# Tuning a minibinder against succinylglutamate desuccinylase

The target is succinylglutamate desuccinylase from Kushneria, or possibly one domain of it. The binding site runs along a largely helical stretch near the start of the chain and onto a neighboring helix and loops, mixing nonpolar patches with charged side chains.

Target sequence: MSPSSTLETPEPALLMARELATIFDADREIAIAARTLTADLAASVDAQCRTARGWSIALEGAPEAALEAELRERLPVPEQAQALVEDVMGLARLMASMLEATELRLRLRLLEDTMCPRFHCDNVAVRLVTSWLGPGSEWLPEHALDRRGLGAPSSDKPAIVVDSTAIERLDTGDVALIKGSAWHGEGRGGLVHRSPALEPGQRRLMMSIDPL

Starting minibinder, 93 residues: MFDFNLSPEEFEQYASLILEAFEEVKELFAEGGDDDRDERRELIRELLELIRKFLREISSGDASRETLRSFFSEIYFVLLRFKARLQRRRYRR

Modelled complex:
Amino acid sequence: MSPSSTLETPEPALLMARELATIFDADREIAIAARTLTADLAASVDAQCRTARGWSIALEGAPEAALEAELRERLPVPEQAQALVEDVMGLARLMASMLEATELRLRLRLLEDTMCPRFHCDNVAVRLVTSWLGPGSEWLPEHALDRRGLGAPSSDKPAIVVDSTAIERLDTGDVALIKGSAWHGEGRGGLVHRSPALEPGQRRLMMSIDPL
Amino acid sequence: MFDFNLSPEEFEQYASLILEAFEEVKELFAEGGDDDRDERRELIRELLELIRKFLREISSGDASRETLRSFFSEIYFVLLRFKARLQRRRYRR
């Protein structure tokens, strides 16, 4: 028996789609597709992060040529943006397909400070998140939290975190879909999560995508 | 010769993904019965269009390893989209 060529795996996009599609399971609040950035993507990210200050881009539209062109134009270093733009557009198209959304809201941010340090639940139905640089969001499984603590701090509220050893964190490169309170209706449920702490001088490049 | 240059292992991996999604969609249609008739018809139409596209590419002589990979990928994404659609309808019922 001669060895055959066995080294190809399914496209990373198919594996990502399979993992992210689990978000539609009733008892799941987060779906995670783990990944390591390719060298080309990492280099493109690096180029966009070599700015004197952080930056923010907010775009809306269908995940097609017009949105792609606007994204490329607004990035700090358009001539080195190709791999990052391709990644953004691939994730946007995947999300639009899965949710059958015609338009999306994209937000890319190069952060220099911790954005949302308190555990909270998003008010949207579902959101895609990823970090190309720096740590990913932290989150709690349902058994490790007390939802009565959510919202504005008050001495009358219990602590949100019941078991701090259960705090999970997304790795750099991971792509996640997370449910918000609007998914379940009446402001119930949804993933309880927060922004990761940044060390002094550390930066984080992240993106969120919302269906419109 | 239409040797798409996929190893038996690669073929089995694509087939496993597609079969898993297919069985999930089939179960969701069974649960929905006649309520999902239009969705079932749409799925069949989309799958037939993918098969027709694939067959045209083969008959033109331009078939390659990417032709088969693209076909498997498109089938899989259609099945996932319909799975998501049917699951969402369950939430709203």

The binder's helix 1 lies against target P10, L14 and R18. Its helix 3 runs from the target's acidic E8 and E11, past A17 and A21, to F24, E100 and W183. All structures and outcomes here are computed, so every change in binding is a prediction rather than a measurement. Swaps always refer to the binder, and each round is compared with the current lead, initially the starting design.

## Round 1: Y14→R, R69→E, A84→G

Together, Y14→R, R69→E and A84→G are predicted to be neutral, and the lead stays. Binder position 14 keeps touching target P10 but trades L14 for E11. Reversing the charge at 69 removes salt bridges to target E8 and E11, while glycine at 84 nearly loses touch with target F24. Either these contacts matter little, or losses and gains cancel.

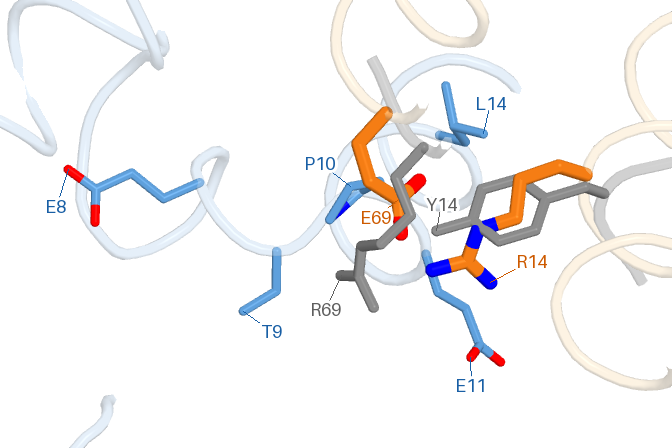
Y14→R and R69→E near target E8, P10, E11 and L14, with old side chains gray, new ones orange and target residues blue. Dashes in these pictures mark polar contacts in a single prediction; only those that persist from model to model count as bonds in the text.

## Round 2: F77→W, R85→A

The pair F77→W and R85→A is predicted to impair binding severely. In the lead, F77 rests on target A13, L14 and A17, and R85 forms a salt bridge with target E100. The variant cannot be placed reliably, so its contacts are unknown. Tryptophan may be too bulky, the missing charge may matter, or both.

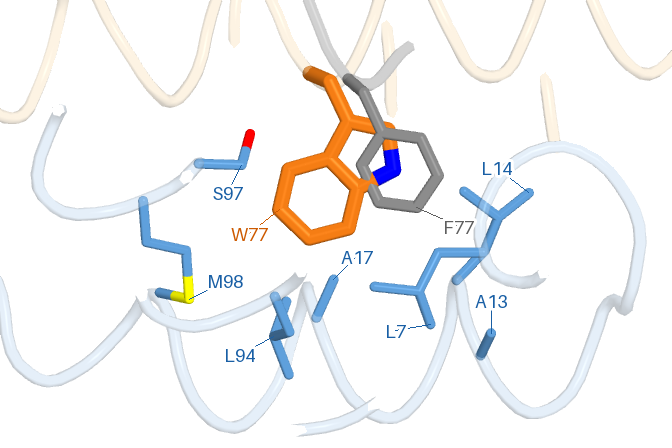
F77→W among target A13, L14, A17 and M98.

## Round 3: F77→Q, L80→I, Y91→R

With F77→Q, L80→I and Y91→R, the design scores far below the current lead. No dependable binding arrangement emerges. The original side chains all cover nonpolar target surface: position 77 around L14, 80 at A17 and A21, and 91 at A26 and W183. Polar replacements could suit that surface poorly, and isoleucine's branch near the backbone could alter the fit.

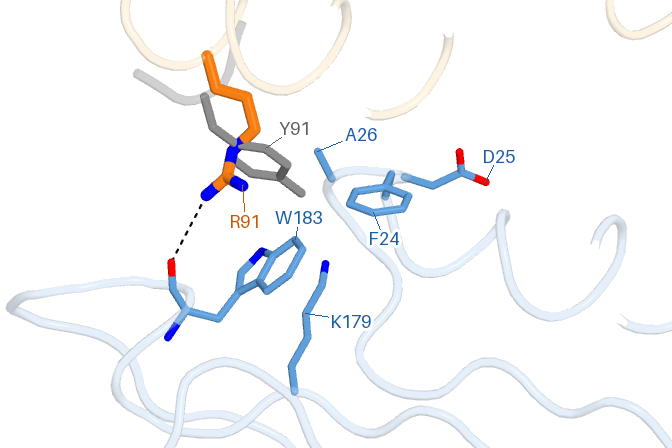
Y91→R near target F24, A26 and W183.

## Round 4: Q13→E, Q87→E, R88→K

Combining Q13→E, Q87→E and R88→K is computed to be strongly unfavorable. In the lead, Q13 touches target P10, Q87 hydrogen-bonds to target D25 and the F24 backbone, and R88 engages target E100 and the M98 backbone. The variant's placement is uncertain. Added glutamates may be repelled by this acidic site, and lysine cannot reproduce arginine's broad hydrogen bonding.

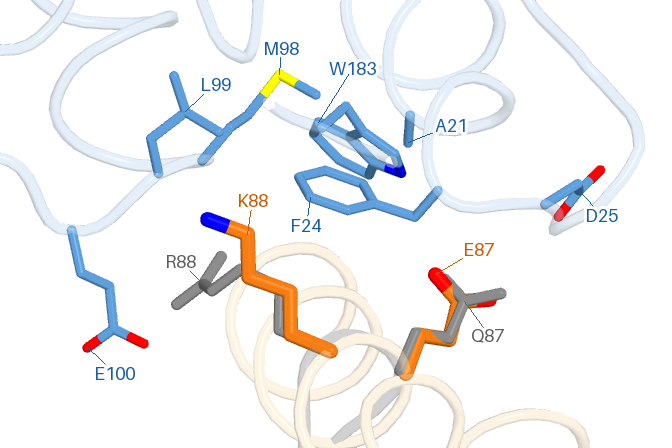
R88→K and Q87→E, laid onto the earlier design's pose, near target F24, D25, M98 and E100.

## Round 5: S7→T, Y76→L

The swaps S7→T and Y76→L are predicted to be highly deleterious. Binder S7, in a loop, only grazes the target, whereas Y76 lies against target L14 and R18. Losing that broad aromatic face is the likelier cause, though there is no trustworthy model of the new complex to confirm it.

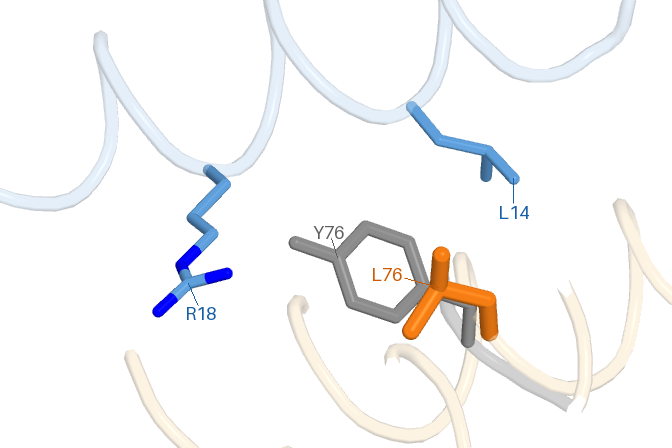
Y76→L beside target L14 and R18.

## Round 6: E10→L, E66→R, A84→G

The set E10→L, E66→R and A84→G is predicted to improve binding greatly, and all three swaps enter the lead. Binder E10 and E66 previously sat close to target E8 and E11, respectively, placing acid beside acid. Now L10 nestles against target E8, T9 and P10, while R66 makes no lasting contact and G84 only skims target F24.

Hydrogen bonds also appear from binder Q13 and R69 to the target backbone, and from binder Y14 to target E11. Reduced repulsion and better packing plausibly explain the gain, but no swap is tested alone.

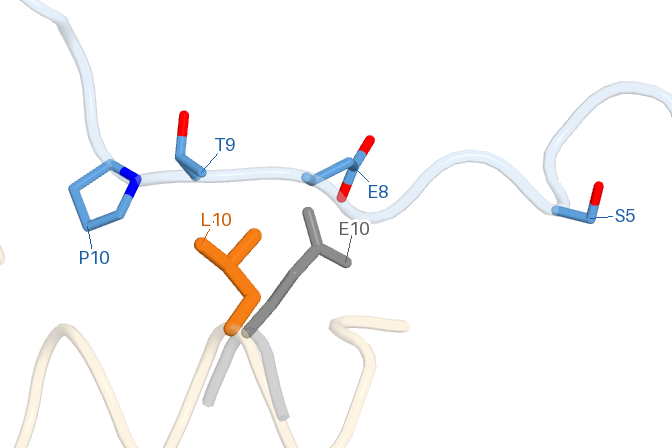
E10→L near target E8, T9 and P10.

## Round 7: E20→L, R81→A, R88→Q

A variant carrying E20→L, R81→A and R88→Q scores far below the new lead. It has no well-defined position on the target. The swaps remove the charges that pair binder E20 with target R18 and binder R88 with target E100, along with the side chain at 81 that leans on E100. Withdrawing positive charge around that acid may be especially costly.

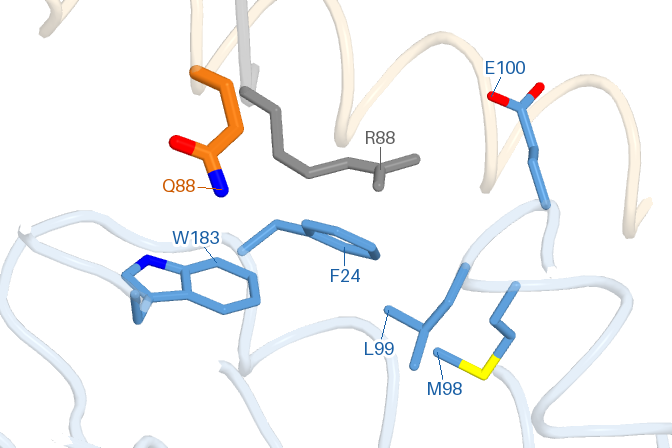
R88→Q near target F24, L99, E100 and W183.

## Round 8: L10→E, Q13→R, Y14→M

Introducing L10→E, Q13→R and Y14→M is predicted to impair binding sharply. The restored glutamate only brushes target T9, giving up leucine's packing. Binder R13 and M14 still touch target P10, but the hydrogen bonds from these positions disappear, as do those from binder R69 and S73. The pattern fits a role for leucine in seating this end of the binder, although the other swaps may contribute.

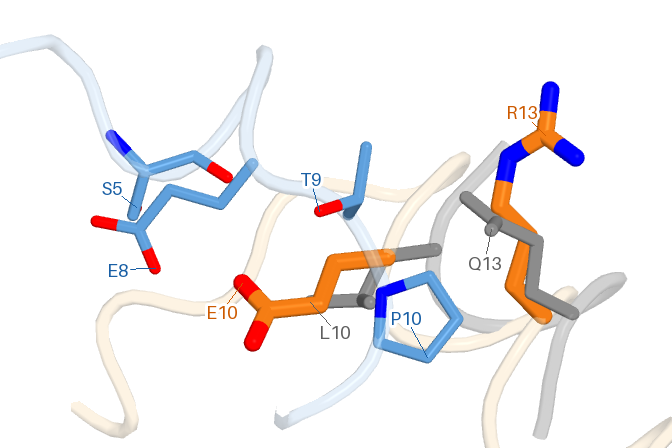
Q13→R and L10→E beside target E8, T9 and P10.

## Round 9: Y14→K, L80→G, R85→K

The combination Y14→K, L80→G and R85→K is computed to be very unfavorable. Without a reliable model, only the old contacts offer clues. Binder Y14 packs against target P10 and hydrogen-bonds to E11, while binder L80 covers target A17 and A21. Glycine removes that cover and tends to destabilize helices. Lysine at 85 retains the charge facing target E100 but changes its geometry.

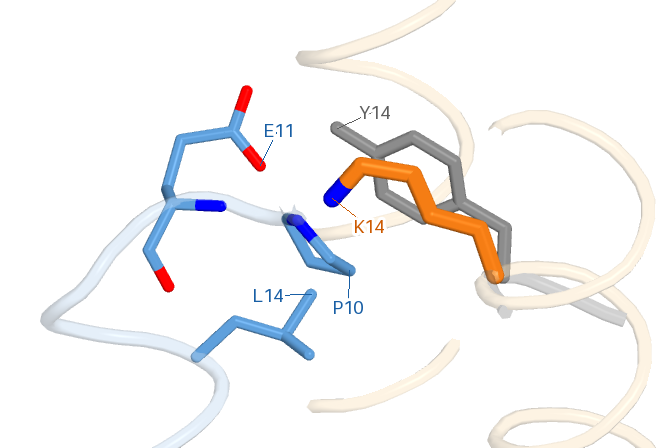
Y14→K, laid onto the earlier design's pose, near target P10, E11 and L14.

## Round 10: Q13→R, Q87→A

Pairing Q13→R with Q87→A is predicted to be beneficial, and both are carried forward. Binder R13 gives up a hydrogen bond to the target backbone and lies along target T9 and P10. Binder A87 keeps contact with target F24 but cannot hydrogen-bond to D25. Instead, binder K83 forms a salt bridge with D25 and a hydrogen bond to the target's A21 backbone.

That exchange may outweigh the new proximity of binder E24 to target D25. Since Q13→R also appears in round 8, it seems unlikely to explain that loss by itself.

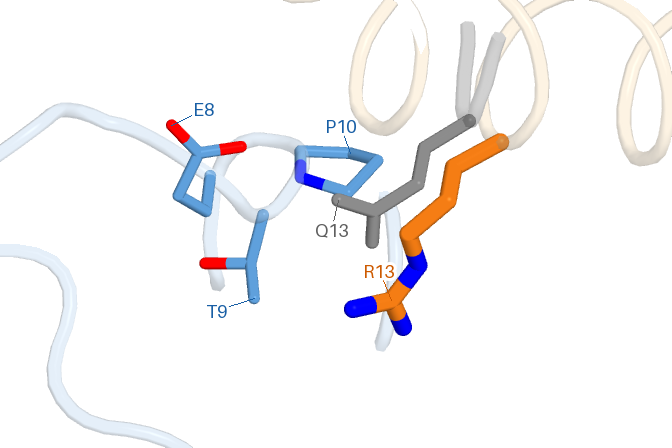
Q13→R alongside target E8, T9 and P10.

## Round 11: S7→H, K83→R, R88→Y

Taken together, S7→H, K83→R and R88→Y are predicted to be strongly deleterious. Position 7 remains peripheral, and arginine at 83 preserves lysine's contacts. Tyrosine at 88 settles against target F24 and W183 but loses the salt bridge to E100 and the hydrogen bond to the M98 backbone. Aromatic packing apparently cannot replace those polar links.

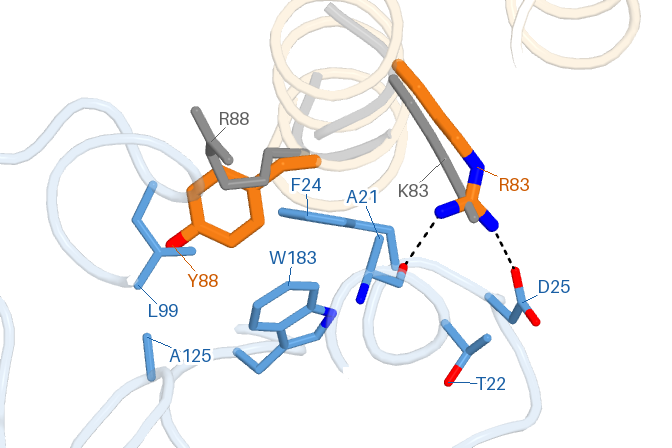
R88→Y and K83→R near target A21, F24, D25 and W183.

## Round 12: E20→Q, S73→Y

With E20→Q and S73→Y, the binder scores far below the current lead. Neutralizing position 20 removes its salt bridge to target R18. Tyrosine at 73 touches target L14 but abandons serine's hydrogen bond to E11. Binder L17 and R69 also lose contacts, suggesting that the large ring displaces its neighbors.

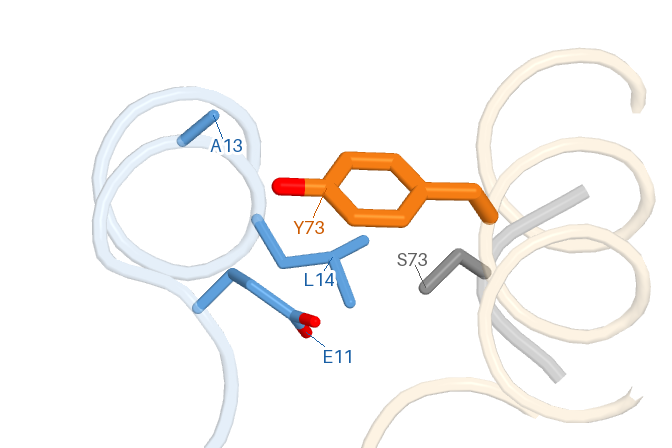
S73→Y beside target E11, A13 and L14.

## Round 13: S7→T, E20→P

The pair S7→T and E20→P is computed to be unfavorable. Neither new residue holds a target contact, so the salt bridge to target R18 is gone, and binder L10 also slips off target P10. Proline lacks the backbone hydrogen-bond donor a helix needs and may distort helix 1.

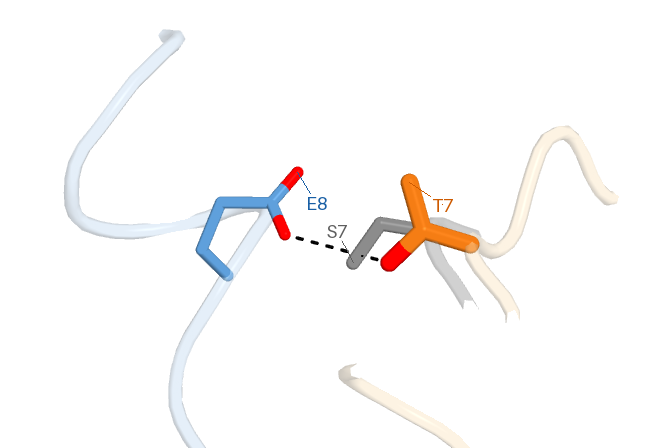
S7→T near target E8.

## Round 14: L17→M, F77→M, Y91→A

The design with L17→M, F77→M and Y91→A scores above the current lead and replaces it. Binder M17 keeps leucine's contacts with target P10, L14 and R18 and also reaches L15. Binder M77 still covers target L14 and A17, while position 91 shifts from target A26 and H184 to W183. Flexible methionines may mold better to the target helix, though credit cannot be divided among the swaps. Binder E20 loses its salt bridge here, so that link appears dispensable.

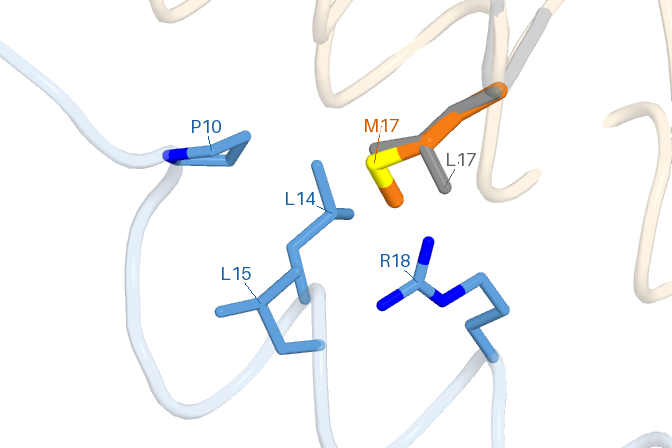
L17→M among target P10, L14, L15 and R18.

## Round 15: S73→N, L80→A

Making S73→N and L80→A is predicted to impair binding greatly, and the lead stands. Asparagine retains the hydrogen bond to target E11, but binder positions 73 and 77 both lose contact with target L14. Alanine at 80 no longer reaches target A17 and A21. Thinner packing at the center of the interface is the likely cost.

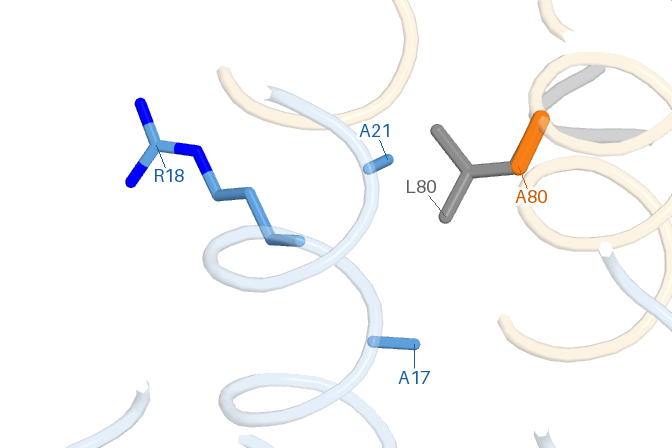
L80→A facing target A17, R18 and A21.

## The final design

The best design comes from round 14 and is predicted to bind far better than the start. It carries E10→L, Q13→R, L17→M, E66→R, F77→M, A84→G, Q87→A and Y91→A.

Final sequence: MFDFNLSPELFERYASMILEAFEEVKELFAEGGDDDRDERRELIRELLELIRKFLREISSGDASRRTLRSFFSEIYMVLLRFKGRLARRRARR

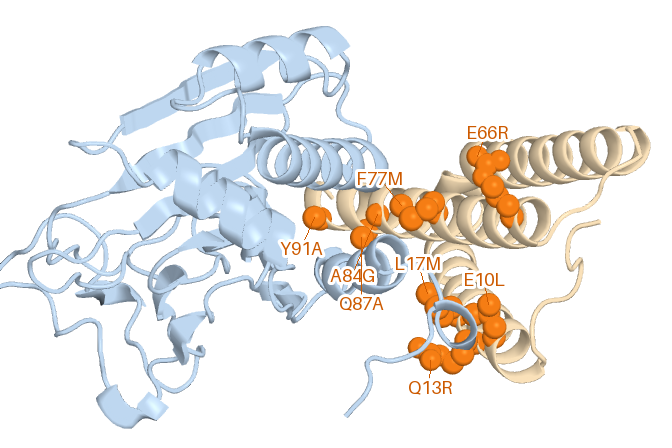
The final complex, with the target pale blue, the binder pale orange and side chains that differ from the start as orange spheres.

## What this target wants

Because the swaps come in groups, preferences at single positions are inferences. The predictions favor a nonpolar strip over target P10, L14, A17 and A21, supplied by leucine at binder positions 10 and 80, methionine at 17 and 77, and tyrosine at 14 and 76.

Around that strip, they favor partners for the target's acids: a small serine at binder position 73 for E11, lysine at 83 for D25, and arginines at 81, 85 and especially 88 for E100. Binder R69 also pairs with target E11, although round 1 suggests some tolerance there and at position 14. Alanine suffices at 87 and 91.

The predictions disfavor an acid at binder position 10, proline at 20, larger residues at 73, tryptophan or glutamine at 77, a shortened side chain at 80, and the loss of arginine at 88.